Nanobody design against a Paracoccaceae chromosome partitioning protein

The target was a chromosome partitioning protein from Paracoccaceae.

Target sequence: MSTKTPILIAAMNRKGGIGKTTLVRALTSAIVHAGKSVLLIDTDPNRALISWQLRAQEAGFGSPLMSCKETLDMDVLNTMLDEAFDAGAVDFIIIDTQGGGGVWADTIAAQVHIIVAPVILARTDVEDSLKSFAWYQRLADRVDQPELLPKYCSVITKFDSKTRSGESKLRQTEQQHLLTVAQKLKPLSYALRLRPAYQDMDETGLLGEIARRMREEANVLKRGQAVRFEEALQEATYVLNELLAEGSGVSFDPEAAHA

Starting nanobody, numbered sequentially along the chain: EVQLVESGGGLVQPGRSLTLSCAASGFIRFTEVIGWYRQAPGKQRELVAAIANYRTYYIDSVRGRFTISRDNAKNSIYLQMNSLRPEDTALYYCARWNLFGSPKDPGSYWGQGTQVTVSS

The predicted pose of the binder on its target:
């Protein structure tokens, strides 16, 4: 049997909001639920990702398919990547970074298949996302073969349309930001909506593990609550599939979120 | 140290096809750029085609005629050369580098190459 060749994803944003945190954890949940292994590499000094992974594991909402390492050193990062490729033991690597520019961001961009960047529809977040994309556009001027750059994929996160009972309306300012984002960032078709399930994920662990725990409850009302996590997981799977279509052609079944 | 071994060259008539192979002796990270260079007598080595991140690059003179591909299971890179012309005559080398670098001195990472001769 051939060893695995991991798909490398870098999650990037400039400071602001928590959209990157939710995006990484949602994508991780979708990968694990598809039965695939993932190595998370936390390069943020705040250590939020590795702390989340450890909490999830300790509380029984992790998975043996998910592991996490941390580093602030580029040489250590390169060694971790070489070891992961050499071992062929994981299907995915997600690098979580705070950088939207500079030598660190450039070096990571050179080594990944896909860059994923969240955007929240608020003035400061849109401005930061546009600056991050401008860095990516200028990156083409600094490499000999720009056609070989990884795909830069923007994902709208915390999307709140305020839709109730069939009356759909974004706030006027959010509608203006959505138009700007659509024109300038050309984001993925699927967004991560504003959902309490993602807050619970960020507190507790993997979406699929939370849903499974609830499906095992004797109480029918408790089992019914699993649907919220399964819907969030399905949404994350759609985002993951669209992201992978840009870079690898791998696709997972969104309906498996309800299994 | 990973060795790259080129093969598949030969003597062909104009308009014919050849497939070059580049076999690696060990693991090559998928995110590394791998490509084909060629060197005609008396000329400098030039990049012909490259692949990384499922993306490809070709120089204009070969675009549409050459196709680079990667088989991770076989740890190999291929260059399918169609509609060959006499100007494609050269010694062909494969090399690997990161996106912000390039292959350095020929003596550091270049093998013997594989000769492609296109002649009537």

All structures and changes in binding were computed predictions, not measurements.

Round 1 tested F100Y in CDR3, and the predicted effect was strongly negative. F100 had rested against the target's D106, A110, L139 and V143, a largely nonpolar patch. The variant could not be placed reliably, so the contacts did not explain why one added hydroxyl cost so much in this design. The starting sequence remained the baseline.

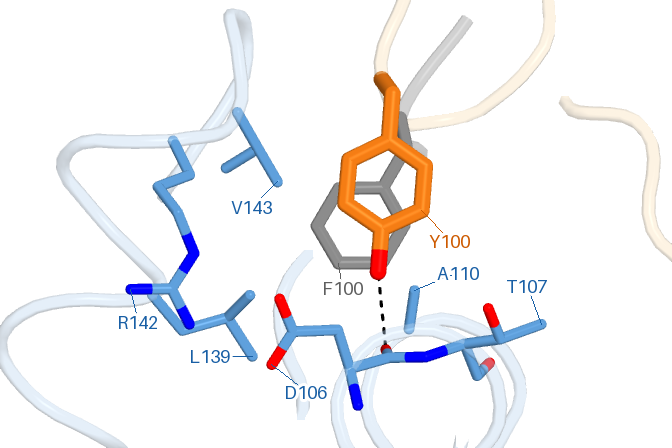
F100Y, with the old side chain in gray, the new one in orange and target residues, including D106, A110, L139 and V143, in blue. Here and below, any dashes link polar atoms that lie close in one sampled model; some don't hold up in repeat predictions, and the text doesn't count them.

Round 2 tried F30L+R55L, with a negative predicted effect. F30 had touched the target's T5, F85 and H113, while R55 hydrogen-bonded to the backbone of target L149. Leucine at 55 removed a positive charge near target K151, but its side chain could not make that bond. No dependable pose emerged to show which loss mattered, and both mutations were dropped.

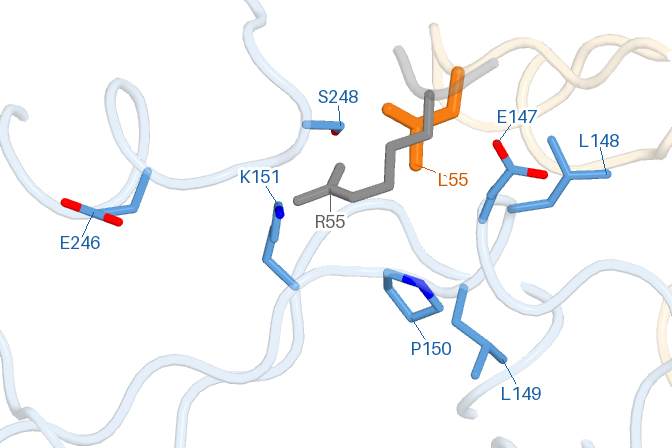
R55L beside target L148, L149, P150 and K151.

In round 3, the predicted effect of R29F was strongly negative. R29, in CDR1, had formed a salt bridge with target D82 and a hydrogen bond to target Q111. A phenyl ring can supply neither, which may be why the variant found no convincing binding mode. Arginine stayed.

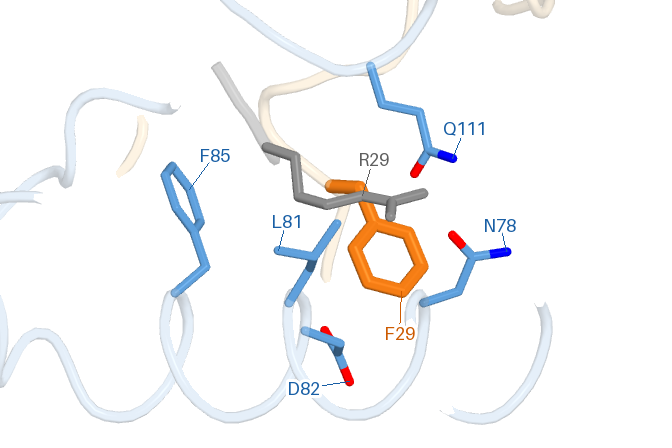
R29F near target D82, F85 and Q111.

Round 4 introduced T31Y+A52L, and the predicted effect was positive. Both positions kept their partners, with Y31 in CDR1 against target Q111 and L52 in CDR2 against target L148. Elsewhere, F30 gained contact with target L81, and R55 settled against target L149 and P150. The larger side chains probably filled the interface better, though their contributions could not be separated. This became the baseline.

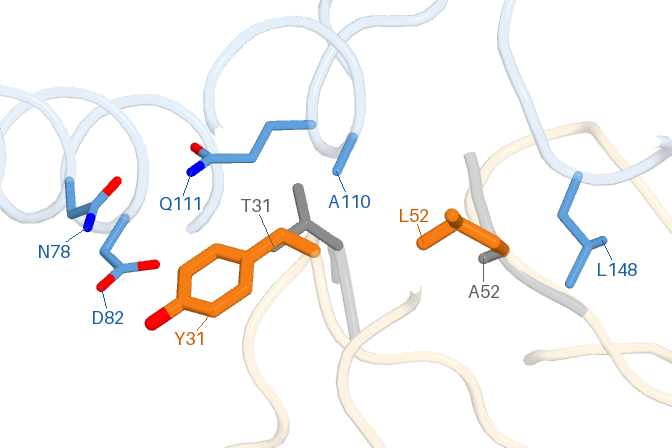
T31Y+A52L near target Q111 and L148, with the old binder overlaid on the new pose.

For Y54S in round 5, the predicted effect was neutral. Y54, in CDR2, had leaned on target H113, whereas serine made no lasting contact. The ring therefore seemed to contribute little, but removing it brought no gain, and the baseline kept it.

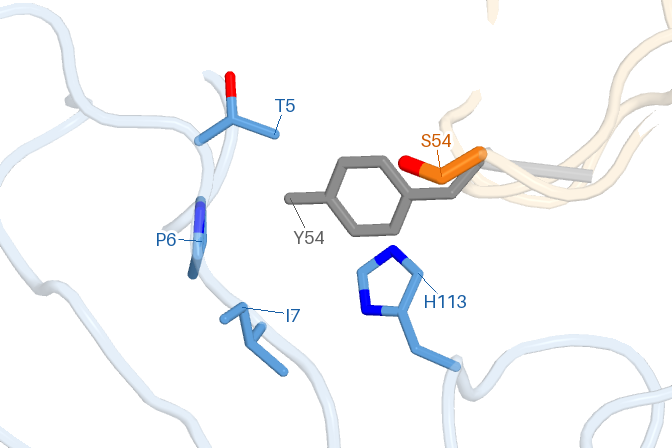
Y54S beside target T5 and H113.

Round 6 made W97L in CDR3, with a large negative predicted effect. W97 had only grazed target Q145, yet the variant had no reliable pose. So small a contact did not explain the result, and the bulky ring may instead have supported the shape of the loop. Tryptophan was retained.

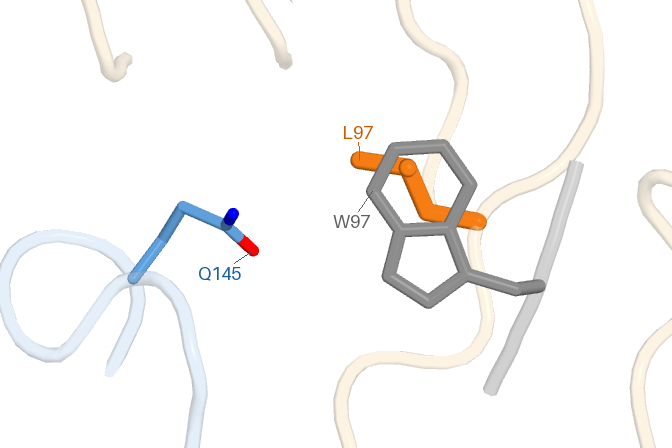
W97L next to target Q145.

Round 7 applied F100Y to the baseline carrying Y31 and L52, and the predicted effect was positive. Tyrosine kept the contacts with target D106, L139 and V143, traded target A110 for T107, and added a hydrogen bond to D106. The binder's W97 also gained a hydrogen bond to target Q145, and its L99 packed against the same residue. A ring with a polar tip plausibly suited this nonpolar patch with an acidic edge. The contrast with round 1 suggested that the benefit depended on T31Y+A52L being present. Y100 was carried forward.

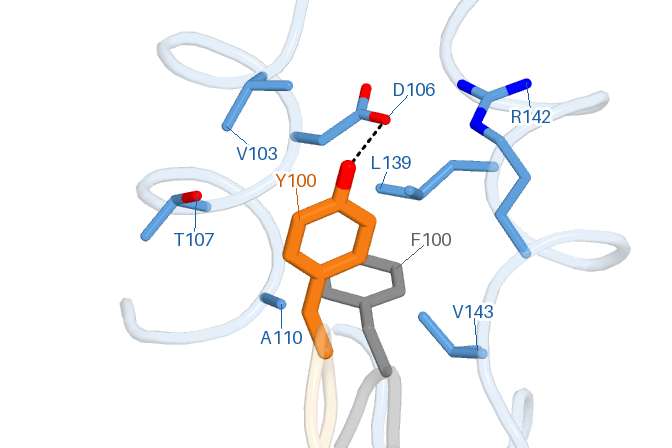
F100Y among target D106, T107, L139 and V143.

In round 8, Y31T+K104D had a strongly negative predicted effect. Y31 had lain against target N78 and Q111, but threonine only brushed target T107 and A110. K104, in CDR3, had been just within reach of target D144, and aspartate, which that acid could repel, held no contact. The binder shifted, losing among other contacts the salt bridge from R29 to target D82. Either mutation could have been responsible, and neither was kept.

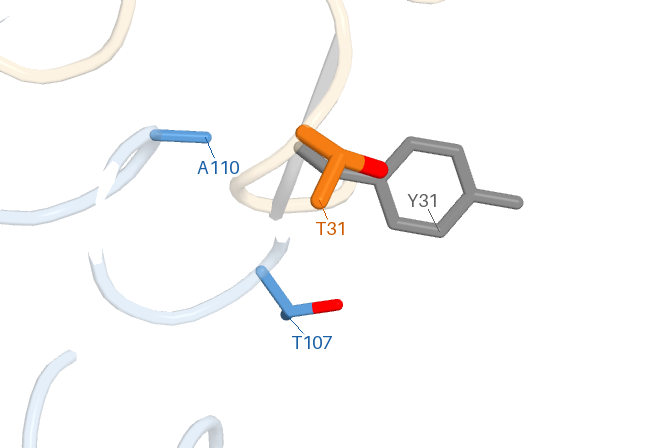
Y31T near target T107 and A110, with the old binder overlaid on the new pose.

Round 9 tested F30K+R55Y, for which the predicted effect was strongly negative. F30 by then sat among the target's L8, N78, L81, D82, F85 and Q111. Lysine would bring a charge into that partly hydrophobic site, and tyrosine might not reproduce the bond from R55 to the backbone of target L149. Without a trustworthy pose, both explanations remained inferences. The baseline stood.

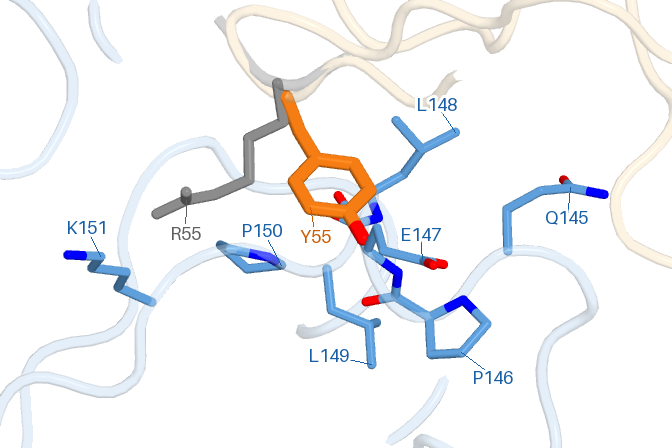
R55Y near target L148, L149 and P150, with the variant overlaid on the earlier pose.

Y57S+Y100D followed in round 10, with a large negative predicted effect. The pair removed two rings: Y57 had covered target Q145, E147 and L148, and Y100 had occupied the patch around target D106. Aspartate would also put a like charge beside D106. Lost packing and repulsion were both plausible causes, but the variant could not be positioned with confidence. It was discarded.

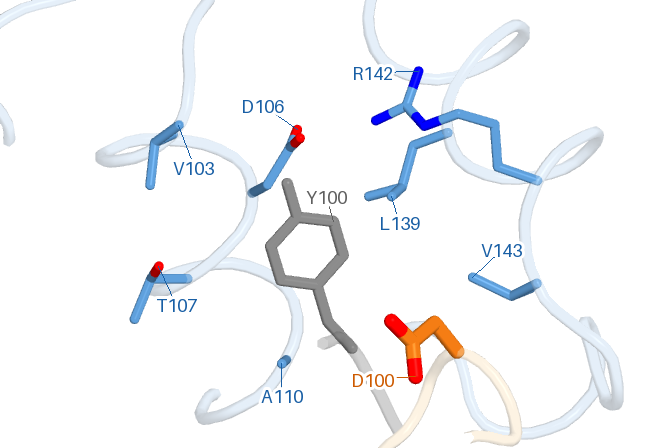
Y100D among target D106, T107, L139 and V143.

Round 11 made F30S, and the predicted effect was strongly negative. Serine is too small and polar to replace a ring nestled against target L8, L81 and F85, and no reliable complex was modelled. As a single mutation, it pointed directly to a need for hydrophobic bulk here. F30 stayed.

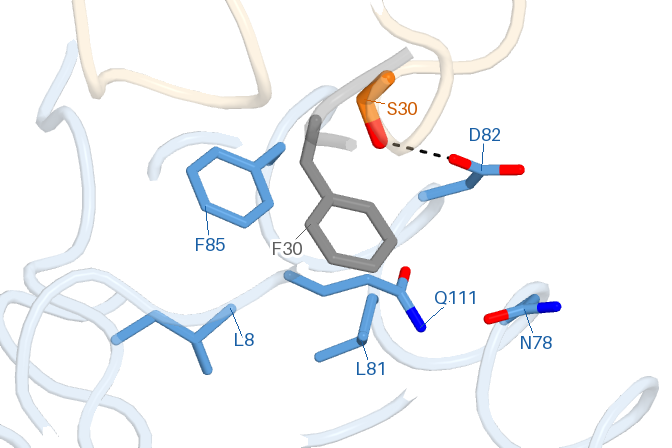
F30S among target L8, L81, F85 and Q111.

In round 12, N53H+Y57H in CDR2 gave a positive predicted effect. N53 had touched and hydrogen-bonded to target H113. H53 lay against both F85 and H113 of the target and bonded instead to the backbone of its Q111. H57 preserved the packing on target Q145 and L148 and formed a hydrogen bond to target E147. Histidine offers a flat face together with polar nitrogens, which may have helped at either site. Both mutations entered the baseline.

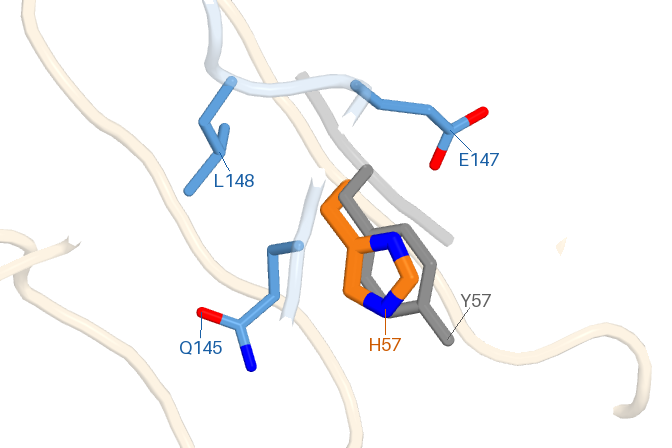
Y57H beside target Q145, E147 and L148.

Round 13 tried R29D+H57E, whose predicted effect was strongly negative. R29 had paired with target D82, and H57 with target E147. Each mutation would set one carboxylate against another, so repulsion was a likely cause, although there was no credible pose to confirm it. Neither was adopted.

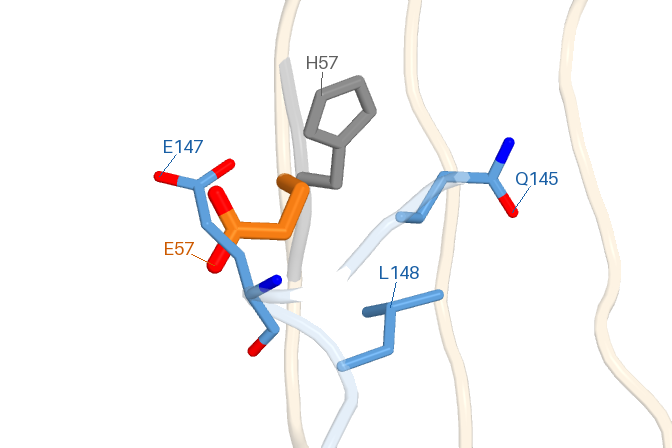
H57E near target Q145, E147 and L148, with the variant overlaid on the earlier pose.

With F27Y+Y54S in round 14, the predicted effect was neutral. Position 27 exchanged packing on target D82 and D86 for a hydrogen bond to D82. Position 54 gave up packing on target H113 and G247, and its hydrogen bond moved from the backbone of H113 to that of G247. These trades appeared roughly even, and the baseline was unchanged.

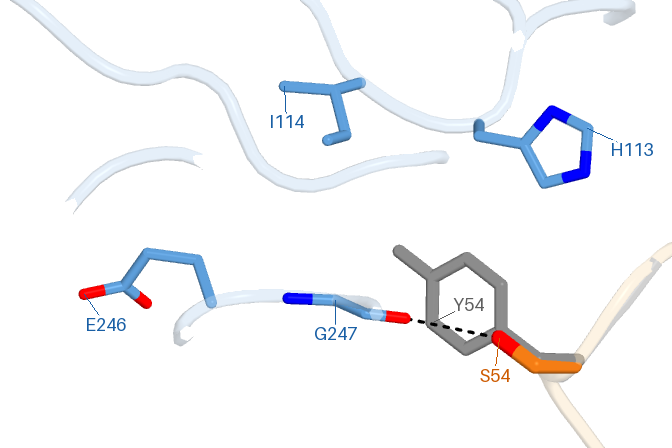
Y54S beside target H113 and G247.

Round 15 tested H53N+K104N and returned a large negative predicted effect. Asparagine at 53 lost the packing on target F85 and H113 and bonded to the backbone of target A110 instead of Q111. N104 lost the faint contact with target D144. The hydrogen bond from the F30 backbone to target D82 also disappeared, as did the contact of Y31 with target N78, suggesting a disturbance that reached CDR1. Neither mutation could be singled out, and both were dropped.

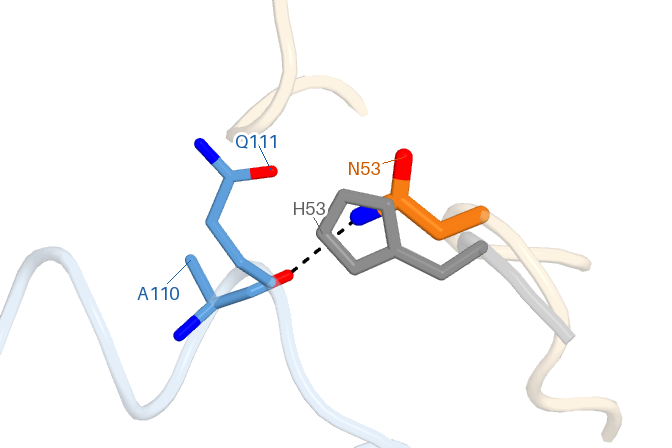
H53N near target A110 and Q111, with the old binder overlaid on the new pose.

In round 16, the predicted effect of R55K+K104N was strongly negative. R55 had stretched along target L148 through K151 and bonded to the L149 backbone, whereas lysine, despite its equal charge, touched only L148. Arginine's reach and broad guanidinium group may have mattered, but N104 again held no contact and could also have caused the loss. The baseline was retained.

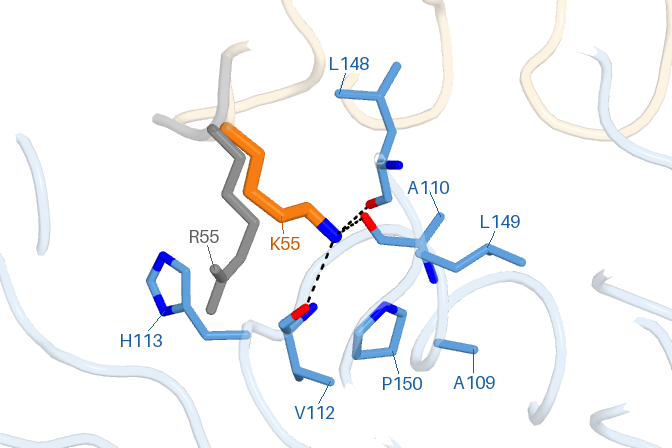
R55K near target L148, L149 and P150, with the old binder overlaid on the new pose.

Round 17 made H53Q, with a negative predicted effect. Glutamine kept the contact with target F85 and the bond to the backbone of target Q111, but no longer lay against target H113. The histidine ring seemed better able to engage all of them at once, and it was kept.

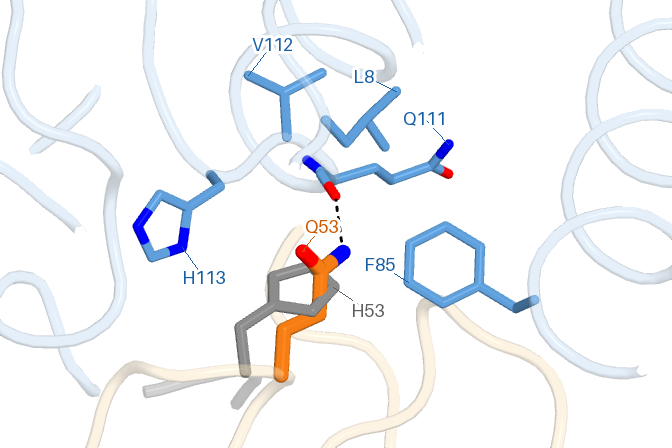
H53Q among target F85, Q111 and H113.

The best design was the baseline from round 12, carrying T31Y+A52L+N53H+Y57H+F100Y. Its predicted effect on binding relative to the start was strongly positive, and its interface was modelled with confidence.

Final sequence: EVQLVESGGGLVQPGRSLTLSCAASGFIRFYEVIGWYRQAPGKQRELVAAILHYRTHYIDSVRGRFTISRDNAKNSIYLQMNSLRPEDTALYYCARWNLYGSPKDPGSYWGQGTQVTVSS

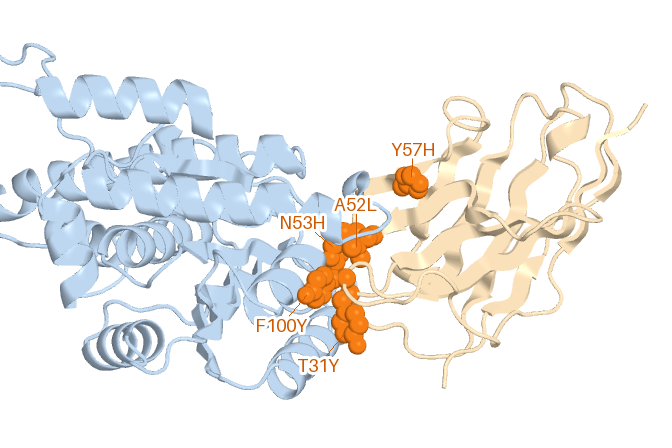
The final complex, with the target in pale blue, the binder in pale orange and side chains that differ from the start as orange spheres.

Overall, the predictions favored rings on the target's nonpolar patches and hydrogen-bond donors facing its acids and exposed backbone. In CDR1, that meant arginine at 29 for target D82 and phenylalanine at 30 for the site around target L81 and F85. In CDR2, histidine at 53 spanned target F85 and H113. In CDR3, they favored tryptophan at 97 and, once Y31 and L52 were present, tyrosine at 100 toward target D106. The binder's Y31, L52, R55, H57 and K104 were also preferred, though only on evidence from paired mutations, while positions 27 and 54 tolerated the changes tried.

The predictions disfavored shrinking the rings at 30 and 97 or losing the arginine at 29. Variants that put acidic side chains opposite target D82, D106, D144 or E147 all fared badly, although each carried more than one mutation.